Side-chain swaps in a minibinder against a DUF4367 domain-containing protein

Target, a DUF4367 domain-containing protein from Bacillaceae: MILLFVVGCSNGQTLTKYNHDQLSEDLKKEGIDPKLPTRFPMAVKDAKIQMPPHKSAIYSVMFNGGDGEVFDLRIHSGDVTFEGDFEKEEVKINGKDGFYTEDKAGLDVNWKDGDYFYILSYQTIGLDTEVTKETMIEIAESFR

Starting minibinder: MFRFNEEDYQEFEELWEEVEKRLSTDPEILRAARFDLRNAFFYAAGEYEDAEEDGDEEEMEKAIEELKQFREEILEALKEYQ

This is the structural model for those sequences.
Amino acid sequence: MILLFVVGCSNGQTLTKYNHDQLSEDLKKEGIDPKLPTRFPMAVKDAKIQMPPHKSAIYSVMFNGGDGEVFDLRIHSGDVTFEGDFEKEEVKINGKDGFYTEDKAGLDVNWKDGDYFYILSYQTIGLDTEVTKETMIEIAESFR
Amino acid sequence: MFRFNEEDYQEFEELWEEVEKRLSTDPEILRAARFDLRNAFFYAAGEYEDAEEDGDEEEMEKAIEELKQFREEILEALKEYQ
Repeated sequence: MILLFVVGCSNGQTLTKYNHDQLSEDLKKEGIDPKLPTRFPMAVKDAKIQMPPHKSAIYSVMFNGGDGEVFDLRIHSGDVTFEGDFEKEEVKINGKDGFYTEDKAGLDVNWKDGDYFYILSYQTIGLDTEVTKETMIEIAESFR
Repeated sequence: MFRFNEEDYQEFEELWEEVEKRLSTDPEILRAARFDLRNAFFYAAGEYEDAEEDGDEEEMEKAIEELKQFREEILEALKEYQ
């Protein structure tokens, strides 16, 4: 009998539920109602909205973990286009088109859903992390 | 409509290289700084793109000057971390 190892999506990560109710309420006060993540690869210590210096079509949220993990969510009202030669990988986010990029400073996934364009970034500077492209896609697919 | 173009990414990454070299050796500090800087940079670039789409040359010039001022303020602040 031959033992077969199926190499699946075993990333060693368990996603933790995140309750975004307070963040959602805060963003609604700013006049936007985006979908928000419901799962992260760590417990979220806090989530802070980066307030623009004036009214903007762009809002950013920093999600911090207890070990200094940083997820950056940038939310654009309206359409976003990319110009130039970007090295990016096409991915699917709940069946919708998106893009994934990776460099030495972080992992990015971006996609459009409804009235918003989302860019989710994970900061990898100085981390030995198990967060992967698939982890980023799973977080993006958790948006509600 | 916001346009991501390759030149803006390259300009940001050049600024980031200077920040990373000089700000700190603590990666937690660097991760937080990158969040702040990246978002401030792309807010400023977005102002230019909005003005350009509207054909508002006065606001385009203002956005360019604000982006230049932002970059200069960051580089000047970095001198304190030599």

All structures, and every judgment of how a swap affected binding, came from computation rather than measurement.

1. The first mutant was F2L/Y9F/E13R. Binder Phe2, in a strand paired with the target's, lay against target Ile58, His76 and Val80. In helix 1, Tyr9 touched target Phe86 and Glu13 sat near the like-charged target Asp103. Predicted affinity decreased sharply, and the starting design remained the running best. No reliable complex emerged, so the damage could not be assigned to a particular swap.

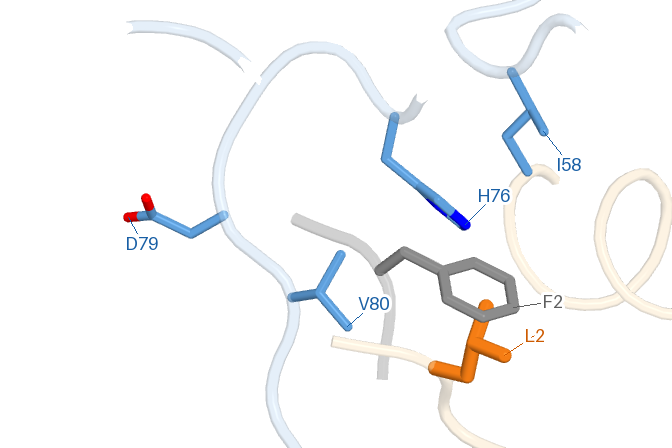
F2L overlaid on the earlier pose, with the old side chain gray, the new one orange and target Ile58, His76, Asp79 and Val80 blue. Each close-up shows one of several predicted models, with close polar atoms joined by dashes; only those that persist from model to model count as bonds in the text.

2. F2I/R3I replaced the same Phe2 and its neighbor Arg3, which formed a salt bridge with target Glu83. Computed binding went up, making this the running best. Ile2 kept the backbone hydrogen bonds to target Asp79 and Thr81 and the packing against Ile58 and His76, while Ile3 rested on target Glu83. Binder Phe42 gained contact with target Ile58 and Ile119. Beta-branched isoleucine favors strands, so the pair may have steadied the strand pairing enough to outweigh the lost salt bridge.

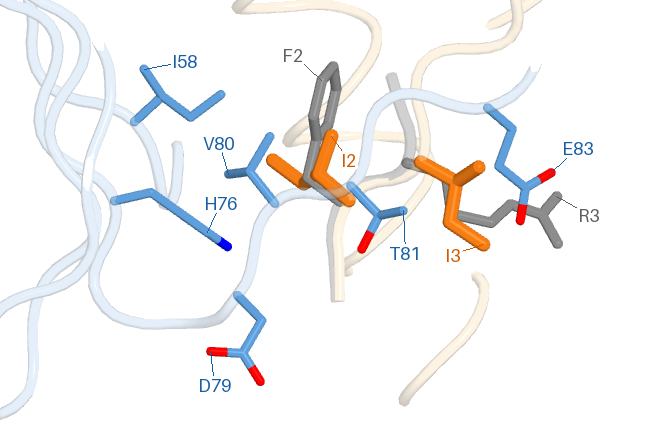
F2I/R3I with target Ile58, His76, Asp79, Val80, Thr81 and Glu83.

3. R38A/Y43D altered helix 2. Binder Arg38 formed a salt bridge with target Asp108 and a hydrogen bond to Ser121, while Tyr43 touched target Pro52, Pro53 and the Gln50 backbone. Predicted affinity fell steeply, and the binding mode became uncertain. Alanine could make neither of the arginine's polar bonds, a plausible cause that this pair alone could not establish.

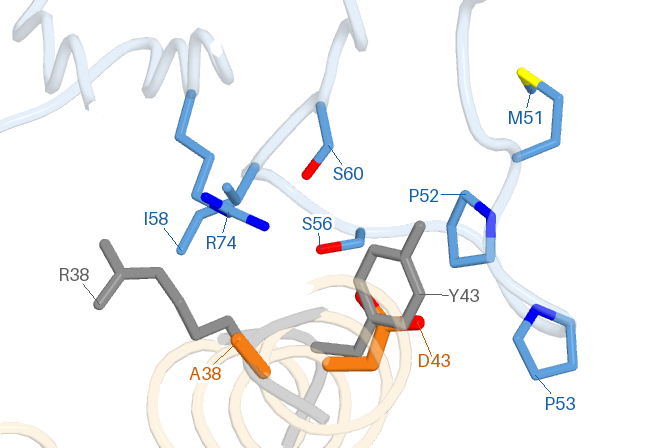
R38A/Y43D overlaid on the earlier pose, near target Pro52, Pro53, Ser60 and Arg74.

4. I2N/Y9N/R38I replaced binder Ile2 (against target Ile58 and His76), Tyr9 (against Phe86) and Arg38 (paired with Asp108). Computed binding went down heavily, with no dependable placement on the target. The swaps put small polar groups at two packing sites and removed a charge from a salt bridge, any of which could have hurt.

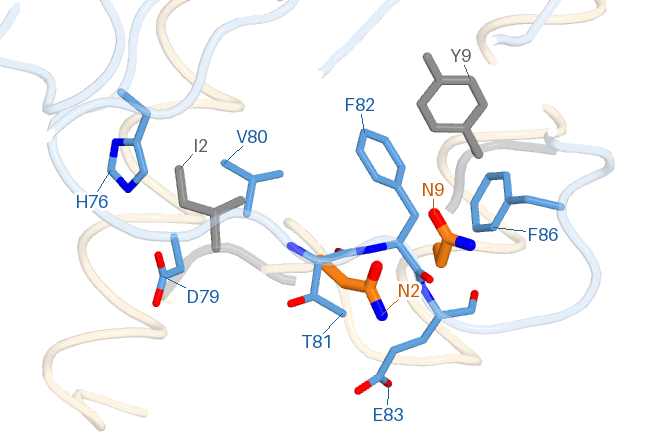
I2N/Y9N overlaid on the earlier pose, near target His76, Val80, Phe82 and Phe86.

5. I2Y/I3E changed the strand, where binder Ile2 met target Ile58 and His76, and Ile3 met Glu83. A large decrease in predicted affinity followed. Tyr2 preserved the backbone pairing but touched target Ala57 in place of His76, and binder Phe42 lost target Ile58. Glu3 brought a negative charge beside target Glu83. Repulsion and a poorer fit of the ring may both have contributed.

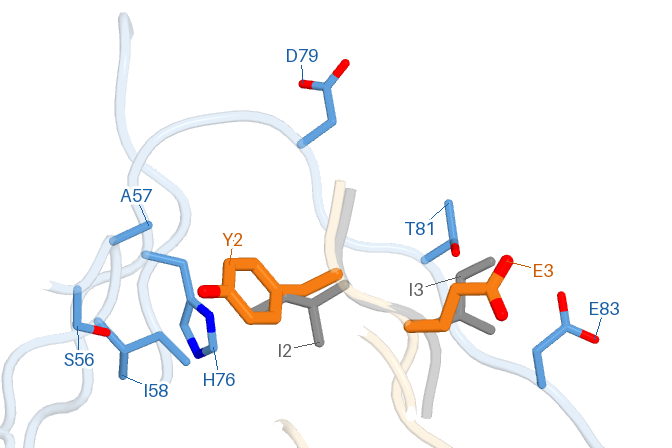
I2Y/I3E with target Ala57, Ile58, His76 and Glu83.

6. L30Y/R31M/F42L changed helix 2. Binder Leu30 touched target Ile125, and Phe42 lay against target Ile58, Arg74 and Ile119. Arg31 hydrogen-bonded to the backbone of target Gly68 and Ile125 and packed along Val70, Gln123 and Leu127. Computed binding dropped far below the running best, and no trustworthy pose was found. Methionine lacks arginine's side-chain hydrogen-bond donors, though altered bulk at the other positions may also have mattered.

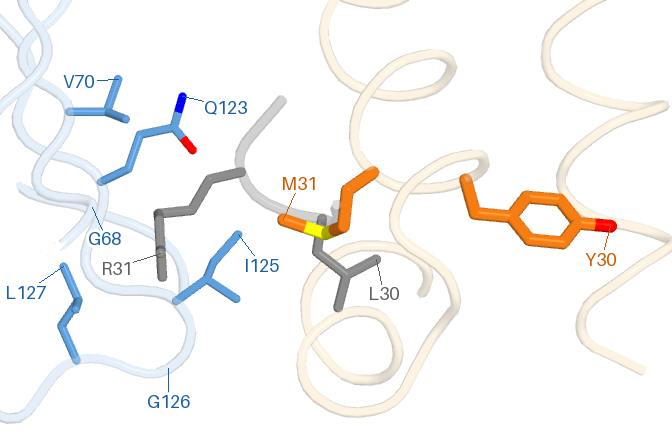
L30Y/R31M overlaid on the earlier pose, near target Gly68, Val70, Gln123, Ile125 and Leu127.

7. In N39Y/F42Y/Y43V, the outgoing binder residues were Asn39, hydrogen-bonded to target Ser60 and Arg74, Phe42, against target Ile58, Arg74 and Ile119, and Tyr43, against target Pro52 and Pro53. Predicted affinity decreased greatly, leaving the complex poorly defined. Tyr39 may have been too large for its polar site, or the Tyr42 hydroxyl unsuited to the neighboring isoleucines.

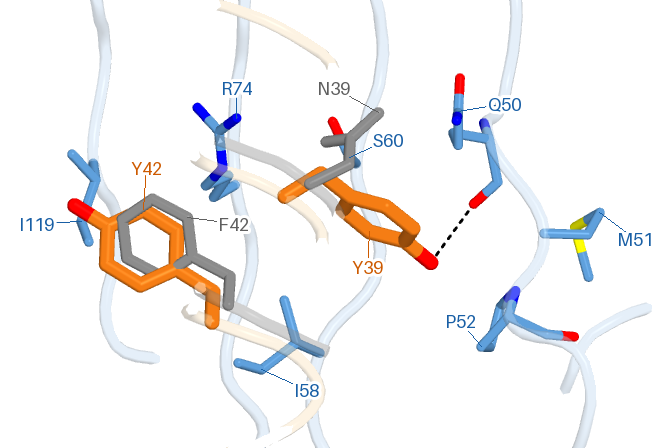
N39Y/F42Y with target Ile58, Ser60, Arg74 and Ile119.

8. F4I/N39D/Y43D replaced binder Phe4, which packed against target Val80 and Phe82, together with the same Asn39 and Tyr43. Predicted affinity increased, and the mutant became the running best. Ile4 retained target Phe82 and the backbone bonds to Thr81 and Glu83. Asp39 kept the bond to target Ser60, while Asp43 only grazed His54. Another strand-favoring residue, or negative charge near target Arg74, may have helped. Since Y43D was tolerated here, R38A became the likelier cause of the loss in mutant 3.

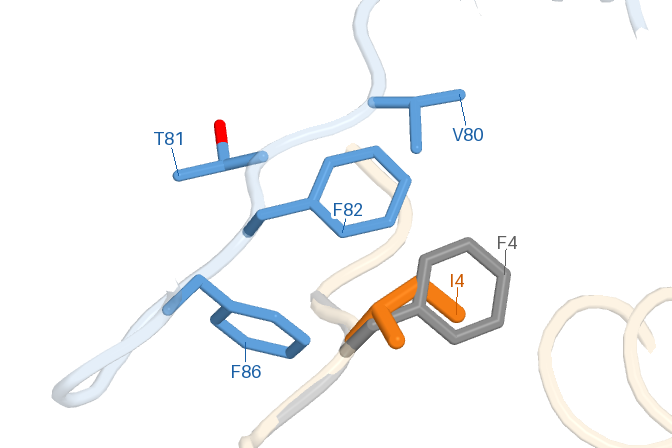
F4I with target Val80, Thr81, Phe82 and Phe86.

9. I2V/E17T/D39G shortened binder Ile2 (now against target Ile58, His76 and Val80), Glu17 (salt-bridged to target Lys104) and Asp39 (bonded to target Ser60). Computed binding went down sharply, and the binder could not be placed reliably. Reduced packing, lost polar bonds and a helix-weakening glycine were all possible causes.

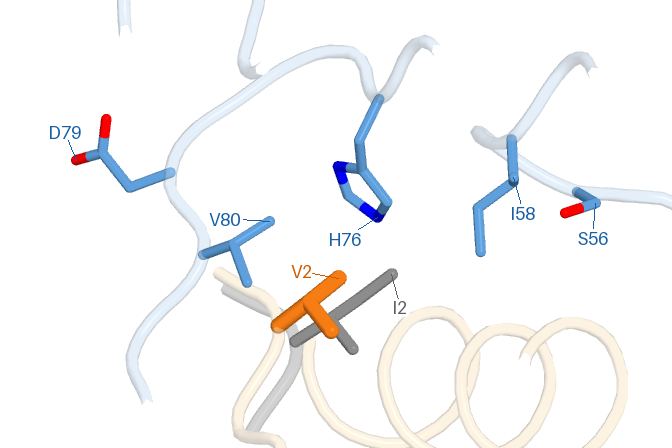
I2V with target Ile58, His76, Asp79 and Val80.

10. Next came E6K/A32Q/E66D. Binder Glu6 touched target Phe86 and hydrogen-bonded to the backbone of Asp85, close to that residue's negative charge. Binder Ala32 and Glu66 had no persistent target contacts. Computed binding went up, and these swaps were carried forward. Lys6 kept the backbone bond to target Glu83 and packed against Gly84 and Phe86. Gln32 reached target Met62, while Asp66 made no lasting contact. Relief of repulsion and added packing probably outweighed the losses, which included the bond from binder Arg38 to target Ser121.

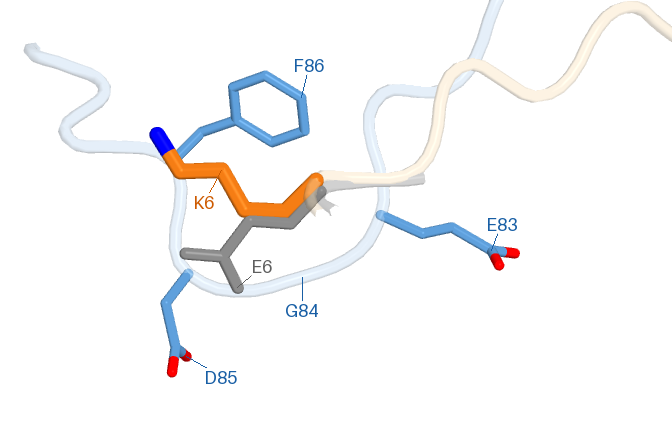
E6K with target Glu83, Gly84, Asp85 and Phe86.

11. W16H/L23A/T25P replaced binder Trp16, which lay against target Ile125, and Leu23 and Thr25, which made no regular target contact. Predicted affinity was much lower. His16 only brushed target Ala105 and Ile125, and binder Arg31 also stopped packing on Ile125. The smaller, more polar ring probably covered this hydrophobic residue poorly, although the other swaps could have disturbed the binder's fold.

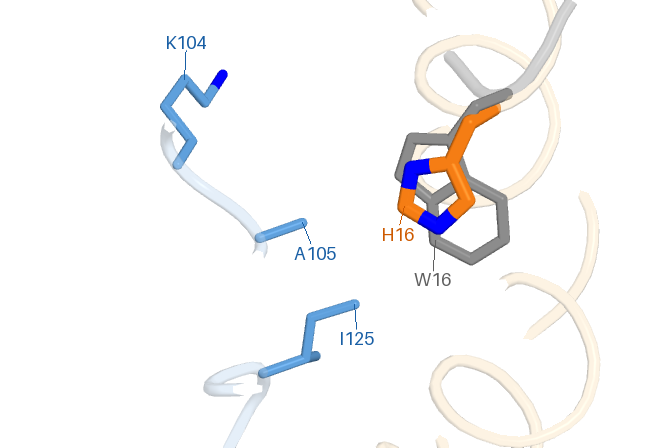
W16H with target Lys104, Ala105 and Ile125.

12. I3E/E17W/R31L replaced binder Ile3 (against target Glu83), Glu17 (paired with target Lys104) and Arg31 (bonded to the backbone of target Gly68 and Ile125). Computed binding fell a long way, without a credible pose. Each swap repeated a possible liability from an earlier mutant: an acid beside target Glu83, a lost salt bridge, or the removal of arginine's hydrogen bonds.

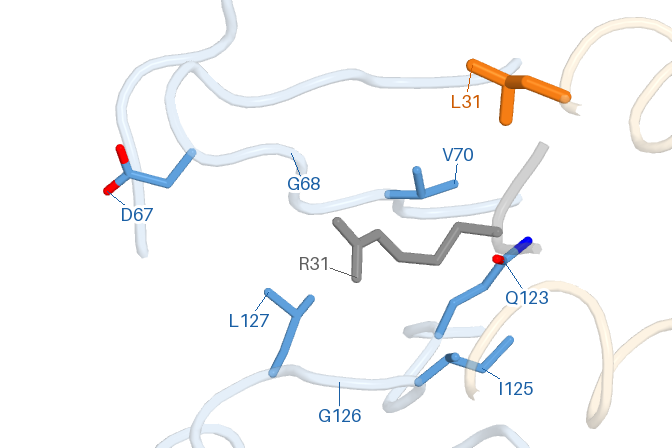
R31L overlaid on the earlier pose, near target Gly68, Val70, Gln123, Ile125 and Leu127.

13. W16H/I29D again replaced binder Trp16 at target Ile125, this time with Ile29, which had no stable target contact. Predicted affinity decreased markedly. His16 packed on target Ala105 instead of Ile125, and Asp29 gained no steady partner. Both His16 mutants thus pointed to a need for a large hydrophobic ring, although neither tested that swap alone.

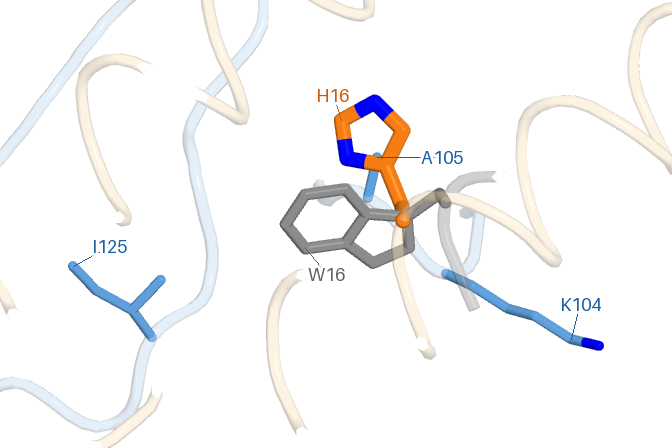
W16H beside target Lys104, Ala105 and Ile125.

14. P27T/R34F/R38A changed helix 2. Binder Pro27 touched target Ile125 and Gly126. Arg34 formed a salt bridge with target Asp103, and Arg38 by now bridged target Asp72 and Asp108. Computed binding went down drastically, and no convincing complex was obtained. Removing both positive charges from an acidic surface was a likely cause, consistent with the earlier mutants lacking Arg38.

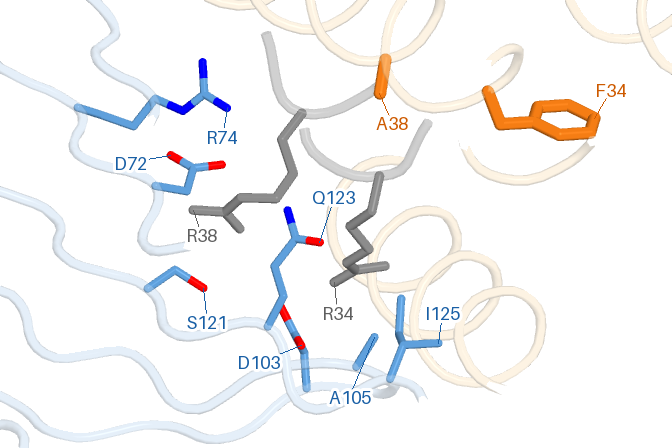
R34F/R38A overlaid on the earlier pose, near target Asp72, Arg74, Asp103 and Gln123.

15. L30F/F35L/F42H replaced binder Leu30 (against target Ile125), Phe35 (across target Ser60, Val61, Met62 and Asp72) and Phe42 (against target Ile58, Arg74 and Ile119). Predicted affinity suffered a large decrease, and the pose was unresolved. Leucine and histidine may have covered the target's strands less well than phenylalanine, while Phe30 may have crowded its site.

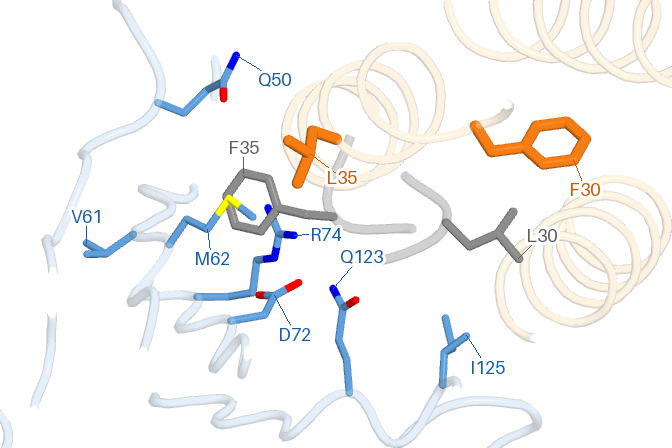
L30F/F35L overlaid on the earlier pose, near target Val61, Met62, Asp72 and Ile125.

16. I2V/E13L/F35L replaced binder Ile2 (against target Ile58, His76 and Val80), Glu13 (near the like-charged target Asp103) and the same Phe35. Computed binding went down severely, with no reliable arrangement of the chains. Any relief of repulsion at position 13 was apparently outweighed, perhaps by reduced packing, since I2V and F35L had each accompanied a large loss before.

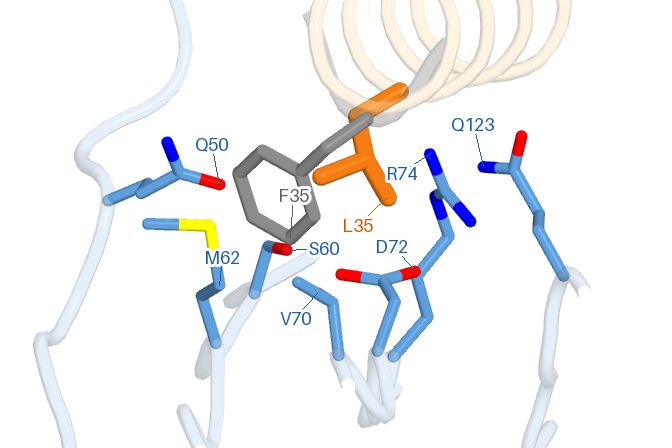
F35L with target Ser60, Met62, Val70 and Asp72.

The best design overall was mutant 10, which carried F2I/R3I/F4I/E6K/A32Q/N39D/Y43D/E66D. Its modelled interface was well defined, and its predicted affinity was far above that of the starting design.

Final minibinder: MIIINKEDYQEFEELWEEVEKRLSTDPEILRQARFDLRDAFFDAAGEYEDAEEDGDEEEMEKAIEDLKQFREEILEALKEYQ

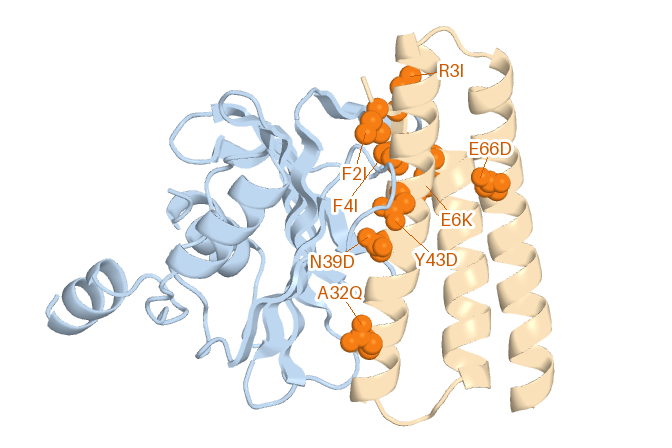
The final complex, with the target pale blue, the binder pale orange and side chains that differ from the start as orange spheres.

Because swaps were always combined, the preferences of individual positions remained inferences. The predictions favored a binder strand paired with target Asp79, Thr81 and Glu83, with isoleucine at binder positions 2 to 4, followed by lysine at position 6 near the acidic target Asp85. They also favored hydrophobic cover: binder Phe35 over target Val61 and Met62, Phe42 against target Ile58 and Ile119, Tyr9 against target Phe86, and Trp16, Pro27 and Leu30 around target Ile125.

The favored polar contacts were binder Arg31 with the backbone of target Gly68 and Ile125, Arg34 with target Asp103, Arg38 with target Asp72 and Asp108, and Glu17 with target Lys104. Position 39 suited a short polar side chain, and in the final model Asp39 bonded to target Ser60 and formed a salt bridge with Arg74. A ring at position 43 was dispensable. The predictions argued against removing the helix 2 arginines, replacing the aromatic rings at binder positions 16, 35 and 42, or placing an acid beside target Glu83.